The target is a flavin reductase-like domain-containing protein from Pseudomonadota: MSVCADQFREGMRRLAASVTILTTRLADGTRIGMTATAVCSVSGEPPTLLCCINRTNATHRAFTETGFYAVNVLAMGEQDIASRFAARMEPEERFGRGAWTQLETGAPILESAAAAFDCRIVQTMEAGSHSIFLGEILSIAVRGGHVMPLLYAHGDYGGFSGPRTALDAIFWTPDWQVYDQ

The starting design is a 67-residue minibinder with three helices: GELTPEERNALAVIAPVAFSPGGMLSDKHPKPSDFESADEMLAEAMKDPEFRKIAEKVLAAIREIRQ

This is the structural model for those sequences.
Amino acid sequence: MSVCADQFREGMRRLAASVTILTTRLADGTRIGMTATAVCSVSGEPPTLLCCINRTNATHRAFTETGFYAVNVLAMGEQDIASRFAARMEPEERFGRGAWTQLETGAPILESAAAAFDCRIVQTMEAGSHSIFLGEILSIAVRGGHVMPLLYAHGDYGGFSGPRTALDAIFWTPDWQVYDQ
Amino acid sequence: GELTPEERNALAVIAPVAFSPGGMLSDKHPKPSDFESADEMLAEAMKDPEFRKIAEKVLAAIREIRQ
């Protein structure tokens, strides 16, 4: 495991209450991704997180087929990317904004992200209309400097605020995350 | 056992999804926006036997991963 403890701690601090882009890459090279907030840390040893995805979302099928995903924590000012990955458009069109690279799995990594976690799926659980994907983190990228993560609370986007606001953001799932397609 | 902060947070992330449209609790319970806190939402979700089964699966998985 090449994940540094300092990177893990800073990455998780930026993940809390953040808007993320979940991504994977199909065998034919097609990139798939969606905007999500139902993401959190579940272990530091081994480094593991979870995400929760509506079973009708195309990204759900993609994760099931690929067995890996990345979590890209958006930075303040990246609201256009968040909106793009929540809008109806062709999968590859979503990636027309932002500069995308890869780490270990091949999942798209947003170069401008406040933090990015590259994960292998180690367990999947069904929870009603959604599945929970537990991902072991294989690699982390943390953007240098004082980067404010993008938050979504009370139906609006914002920057990081005090702990109470961050906790509130964690518990408000945007409608697009539960949208049935 | 006692929930660790990470375990509690994982359940708190899942609970709002359950109360959202199409979620397992959406037809009988308040919407996520009707709750005043994460603790309140999780406490309400834990009253439901089906949610408790999922919570136990999630907790078991987290605990197995840590070993």

The site lies mostly on the target's beta strands. Binder helix 1 rests against target Ala38, Cys40, Val42, Cys52, His130 and Ile132, and the following loop reaches target Ser129. Binder helix 3 runs from target Ala127 across Met125 to Leu134, Val42 and Pro46, while helix 2 meets target Phe171. All structures and outcomes here are computed predictions, plausible but untested by experiment. Each variant is built on and compared with the best design so far, called the reference.

Problem: Say whether Ala38Glu, in binder helix 2, raises predicted binding.

Solution: It doesn't; predicted binding is about flat. Alanine rests on target Phe171, whereas glutamate finds no lasting partner and the binder shifts position. That small contact seems dispensable, and the starting design remains the reference.

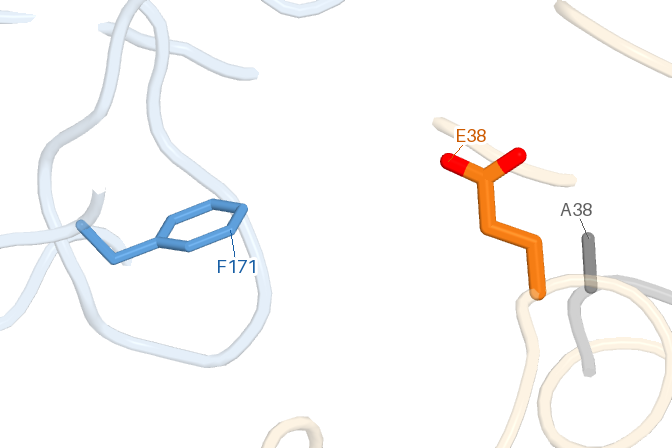
Binder Ala38Glu beside target Phe171, with the old side chain gray, the new one orange and the target residue blue. In every panel, a dashed line is a polar contact in that particular model; the text goes by what most predictions agree on, which may be fewer bonds.

Problem: Is modelled binding worse or better with Lys57Met, in binder helix 3?

Solution: Better, in the model. Lysine only grazes target Met125, while methionine settles against it. A flexible, uncharged side chain probably suits this nonpolar neighbor better than one with a charged tip. Lys57Met joins the reference.

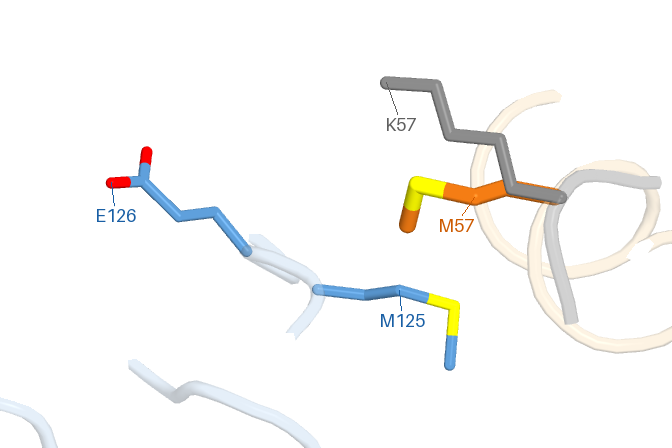
Binder Lys57Met beside target Met125 and Glu126.

Problem: What consequence do the binder loop mutations Pro32Tyr and Glu36Tyr have for predicted binding?

Solution: It is expected to weaken. Neither position holds a steady target contact in the reference or the variant, and binder Glu6 even gains one with target Val42. The contacts don't explain the decline, and both mutations are dropped.

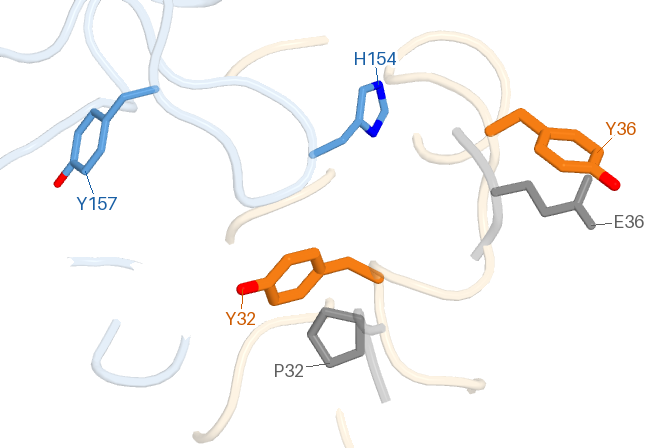
Binder Pro32Tyr and Glu36Tyr with target His154 and Tyr157.

Problem: Is predicted binding lost with Asn9Tyr in binder helix 1 and Ser33Phe in a loop?

Solution: Yes, it declines in the model. Binder Asn9 only brushes target Cys40, and binder Ser33 has no regular partner. With both aromatic rings added, the binder cannot be placed reliably, so the cause is unclear. Neither is kept.

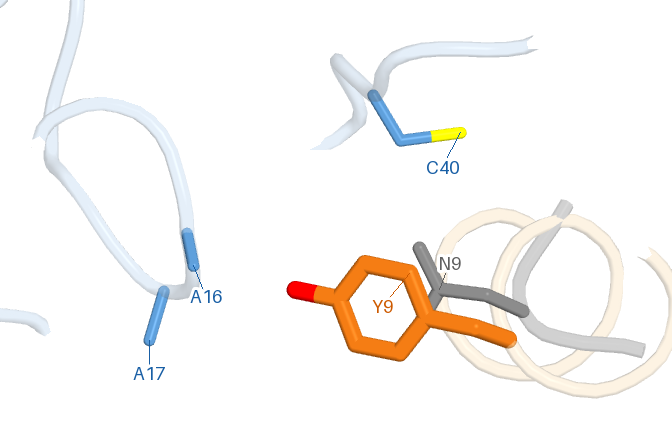
Binder Asn9Tyr with target Ala16, Ala17 and Cys40.

Problem: Is it true that Val17Glu, in binder helix 1, would leave predicted binding unaffected?

Solution: No, it is predicted to drop. Valine sits against target Cys52 and His130, and with glutamate the binder's position becomes uncertain. Partly burying a charge may cost more than this particular design can repay. The reference stands.

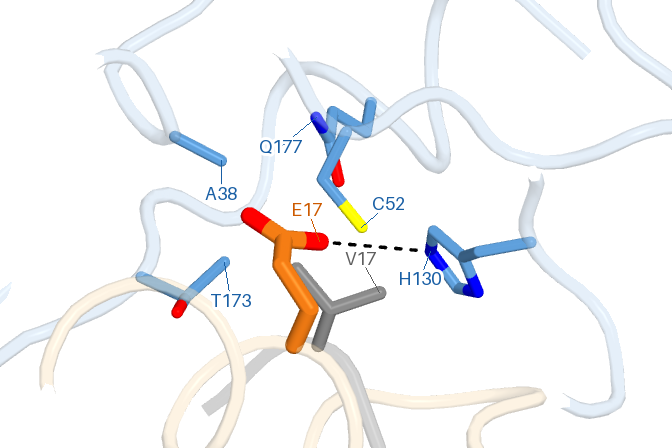
Binder Val17Glu with target Ala38, Cys52 and His130.

Problem: Say whether Ala61Ile, in binder helix 3, raises computed binding.

Solution: It doesn't; computed binding falls sharply. Alanine's methyl group lies against target Met125, and the variant has no convincing placement. There is probably too little room for a larger, branched side chain, even a nonpolar one. Alanine stays.

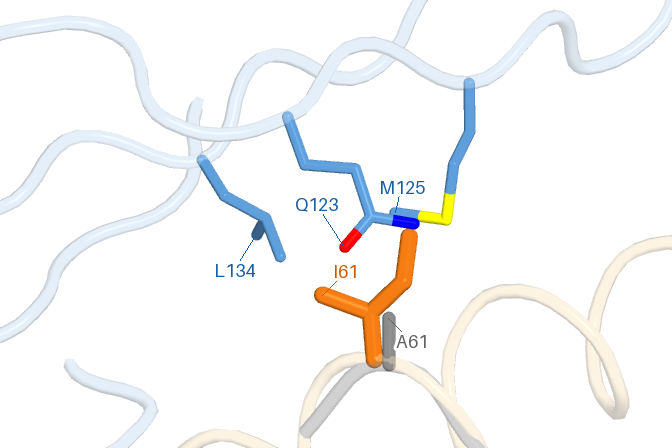
Binder Ala61Ile, overlaid on the reference pose, with target Gln123, Met125 and Leu134.

Problem: Is predicted binding worse or better with Ser33Asn in a binder loop and Ile62Val in helix 3?

Solution: Much worse, by prediction. Binder Ile62 presses on target Val42, while binder Ser33 has no lasting contact, and the variant cannot be positioned with confidence. Trimming the isoleucine may loosen a close fit, though the two mutations are not separated. Both are discarded.

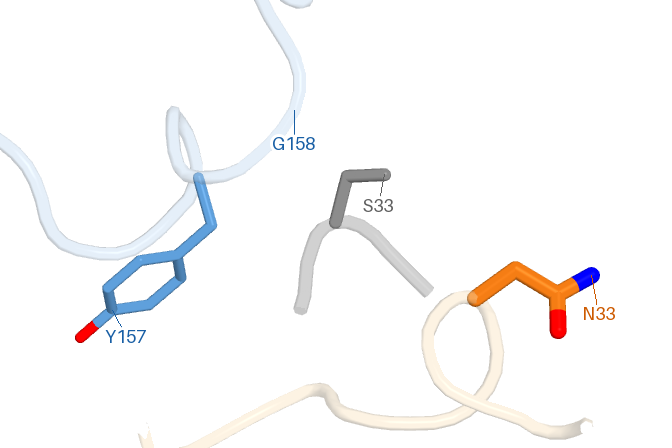
Binder Ser33Asn, overlaid on the reference pose, with target Tyr157 and Gly158.

Problem: What consequence does Pro16Ala, in binder helix 1, have for modelled binding?

Solution: Modelled binding becomes stronger. Proline has no stable contact, and alanine merely skims target Trp176, which seems too little to explain the gain. Alanine may instead steady the helix by supplying the backbone NH that proline lacks. Pro16Ala is carried forward.

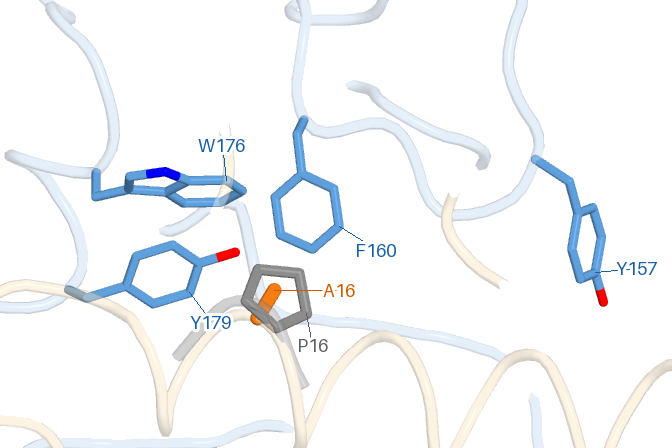
Binder Pro16Ala with target Tyr157, Phe160, Trp176 and Tyr179.

Problem: Is predicted binding lost with Ile62Phe and Arg66Thr, both in binder helix 3?

Solution: Yes, a steep decline is predicted. Phenylalanine keeps the contact with target Val42 and adds Leu50, and binder Pro21 picks up target Tyr179. Threonine, however, loses arginine's hydrogen bond to the target Val42 backbone and only grazes target Ser43 and Glu45. The lost bond or an awkwardly fitting ring may outweigh the added contacts. Neither mutation is retained.

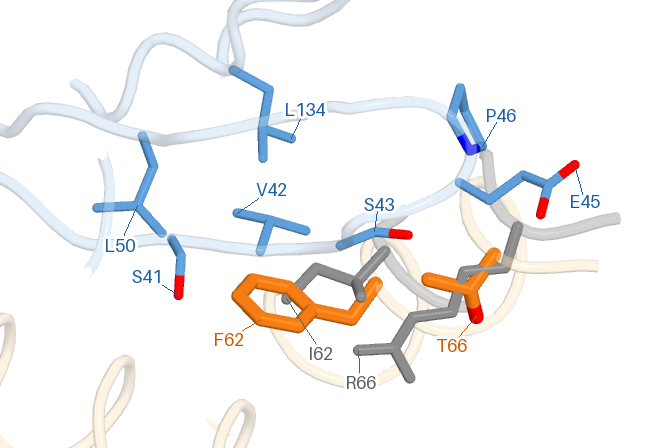
Binder Ile62Phe and Arg66Thr with target Val42, Ser43, Glu45 and Leu50.

Problem: Is it true that binder mutations Glu6Arg, Ser20Tyr, Ser37Glu and Val58Ile would leave computed binding unaffected?

Solution: No, computed binding drops greatly. In the reference, binder Glu6 hydrogen-bonds to target Ser41 and leans on Val42. Binder Ser20 meets target Trp176, binder Val58 meets target Met125, and binder Ser37 has no steady partner. The variant has no dependable placement. Charge reversal or crowding could be responsible, but no single mutation can be blamed, and all are dropped.

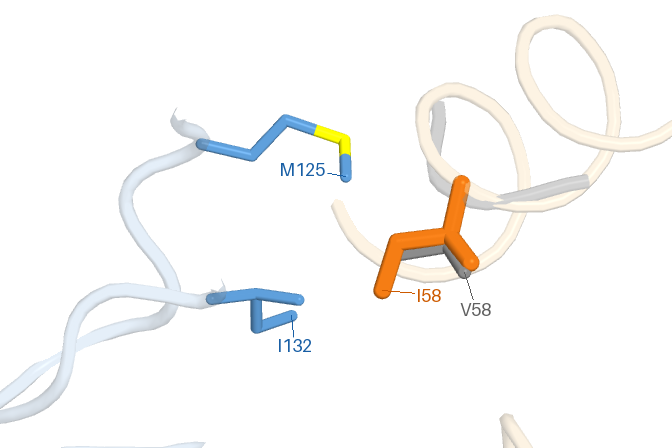
Binder Val58Ile, overlaid on the reference pose, with target Met125 and Ile132.

Problem: Say whether Ala12Tyr in binder helix 1 and Ala38Glu in helix 2 raise predicted binding.

Solution: They do, in the model. Binder position 12 has no steady contact before or after. At binder position 38, alanine has no partner in this reference, while glutamate lies against target Leu167, perhaps through its nonpolar stem. Ala38Glu alone makes little difference in the starting design, so the gain cannot be assigned to that contact. Both mutations enter the reference.

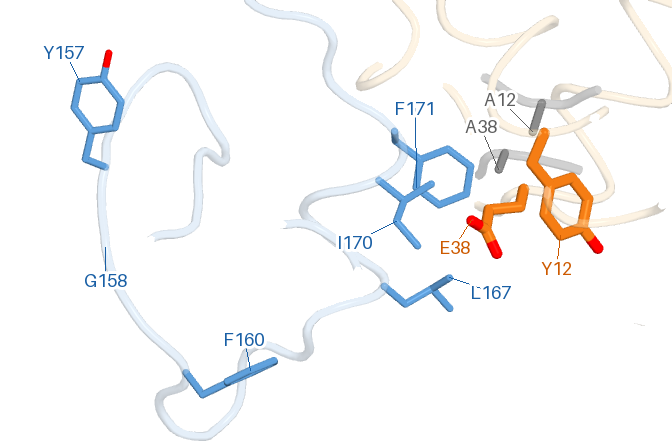
Binder Ala38Glu and Ala12Tyr with target Phe160, Leu167, Ile170 and Phe171.

Problem: Is modelled binding worse or better with binder mutations Val13Ile, Ser20Ala, Ser33Ala and Met41Trp?

Solution: Worse, as modelled. Isoleucine keeps valine's contacts with target Ala38 and Cys40, and binder Ala20 and Trp41 sit more fully against target Thr173 and Phe171, respectively. However, binder position 33 loses its light touch on target Phe171, and binder Gly22 loses its backbone hydrogen bond to target Ser129. The extra packing may not compensate for a disturbed loop. The reference is unchanged.

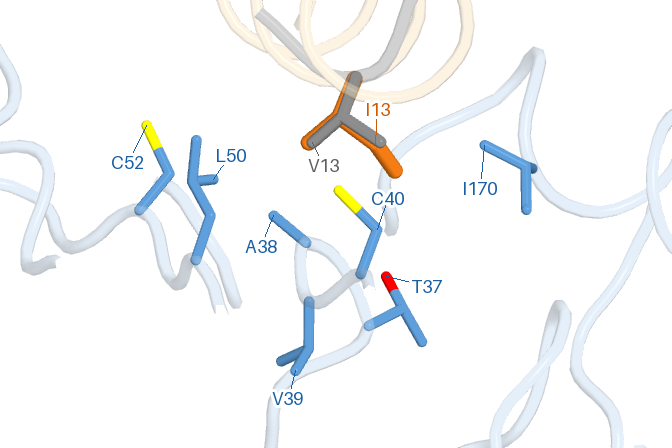
Binder Val13Ile with target Ala38, Cys40, Leu50 and Cys52.

Problem: What consequence does Ile54Phe, in binder helix 3, have for predicted binding?

Solution: It is predicted to become far weaker. Isoleucine rests on target Ala127. Phenylalanine reaches target Ile132 as well, but the binder moves, suggesting that the ring fits only by displacing the surrounding interface. Isoleucine stays.

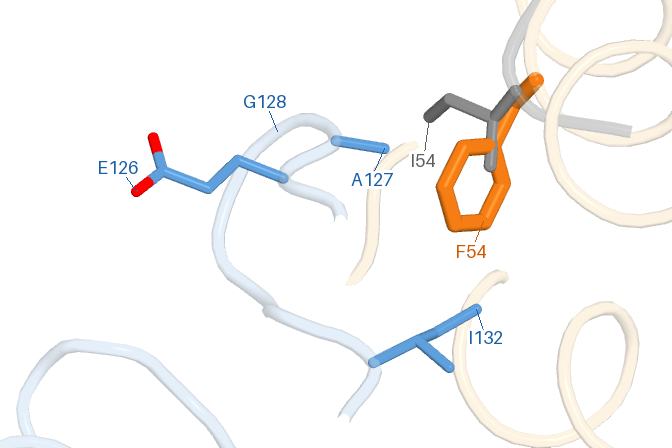
Binder Ile54Phe with target Ala127 and Ile132.

Problem: Is computed binding lost with Lys31Arg, in a binder loop?

Solution: No, computed binding is essentially preserved. Lysine just brushes target Asp175, and arginine makes no lasting contact. The positive charge is conserved and the contact is marginal, which probably explains the indifference. The reference keeps lysine.

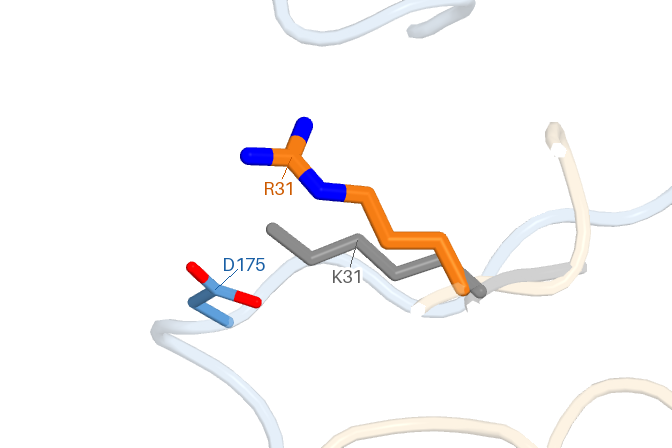
Binder Lys31Arg beside target Asp175.

Problem: Is it true that binder mutations Pro21Tyr, Ser33Asp, Glu38Gly and Met57Glu would leave predicted binding unaffected?

Solution: No, it is expected to drop. Where proline only skims the target, binder Tyr21 lies against target His130, Thr173 and Val178 and hydrogen-bonds to the backbone of target Thr173 and Pro174. Binder Asp33 trades serine's faint contact for target His154 and a hydrogen bond to target Trp172, and binder Tyr12 and Pro32 gain contacts too. Against this, binder Gly38 loses target Leu167, and binder Glu57 scarcely reaches target Met125. A charge beside that methionine, or a helix loosened by glycine, may outweigh the gains. None of these mutations is kept.

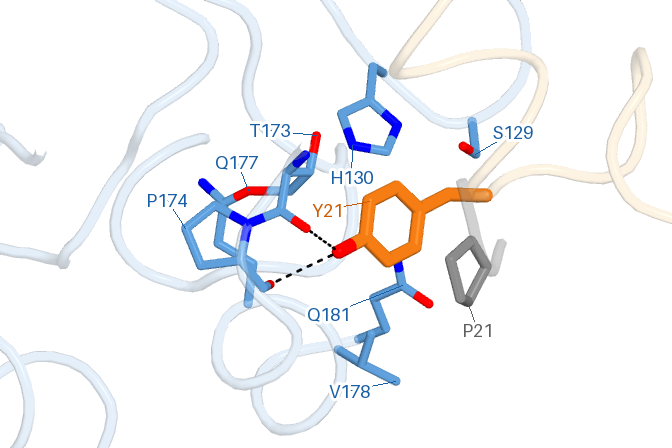
Binder Pro21Tyr with target His130, Thr173, Pro174 and Val178.

Problem: Say whether binder mutations Val17Glu, Met24Gln, Lys31Arg and Glu38Gln raise modelled binding.

Solution: They do; modelled binding rises. Binder Glu17 keeps valine's contacts with target Cys52 and His130, adds target Ala38 and hydrogen-bonds to the histidine. Binder Gln24 forms hydrogen bonds with target Ser129, which methionine only grazes, while the backbone bond of binder Gly22 moves from target Ser129 to Asn54. Binder Arg31 and Gln38 give up the contacts with target Asp175 and Leu167. Since Val17Glu alone lowers predicted binding in an earlier reference, its effect seems to depend on context, perhaps on a rearranged loop that lets the charge find a partner. All four mutations are carried forward together.

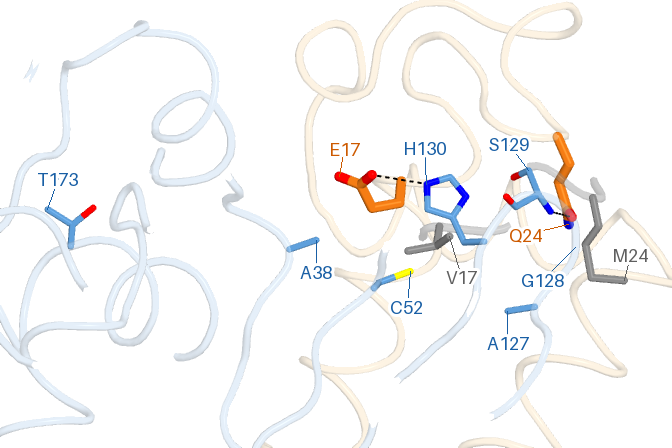
Binder Val17Glu and Met24Gln with target Ala38, Cys52, Ser129 and His130.

Problem: Is predicted binding worse or better with Ile54Lys, in binder helix 3?

Solution: Far worse, by prediction. Isoleucine covers target Ala127, whereas lysine leaves the binder with no reliable position. Together with Ile54Phe, this suggests that the spot needs both nonpolar character and a compact shape. The mutation is discarded.

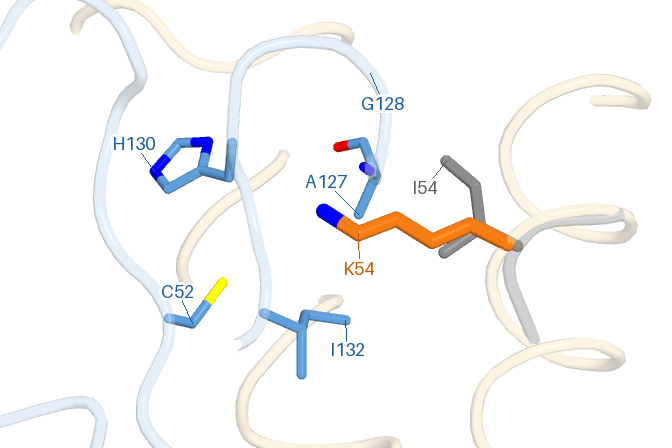
Binder Ile54Lys, overlaid on the reference pose, with target Ala127, His130 and Ile132.

The best design overall carries Ala12Tyr, Pro16Ala, Val17Glu, Met24Gln, Lys31Arg, Ala38Gln and Lys57Met. Its interface is modelled with confidence, and it is predicted to bind far better than the starting design.

Its sequence is: GELTPEERNALYVIAAEAFSPGGQLSDKHPRPSDFESQDEMLAEAMKDPEFRKIAEMVLAAIREIRQ

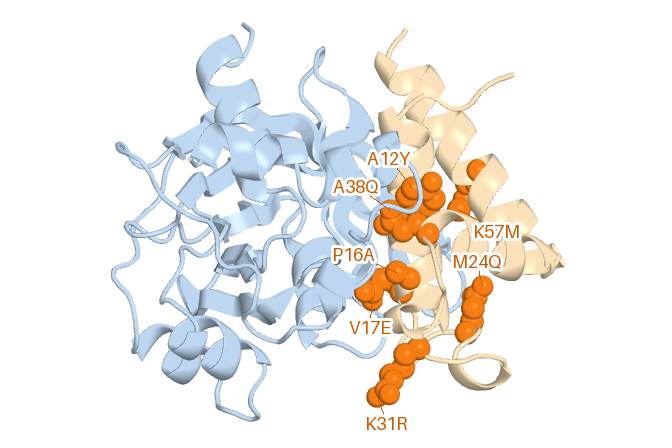
The final complex, with the target pale blue, the binder pale orange and side chains that differ from the start as orange spheres.

The predictions favor a closely fitted nonpolar face on binder helix 3: Ile54 on target Ala127; Met57, Val58 and a small Ala61 around target Met125; Ile62 on target Val42; and Ile65 on target Pro46, Thr48 and Leu134. Binder Arg66 adds a long polar side chain that reaches the target Val42 backbone.

On binder helix 1, they favor Glu6 against target Val42, aliphatic Val13 and Ile14 against target Ala38, Cys40 and Ile132, and alanine over proline at position 16. Near target Asn54, Ser129 and His130, they favor hydrogen bonds from binder Gly22, Gln24 and Glu17, although that glutamate succeeds only in combination.

They argue against extra bulk at binder positions 54 and 61, charge at 54 and 57, and probably resizing Ile62 or shortening Arg66. Added contacts toward the target's C-terminal end appear to be a poor trade for disturbing the fit on its strands.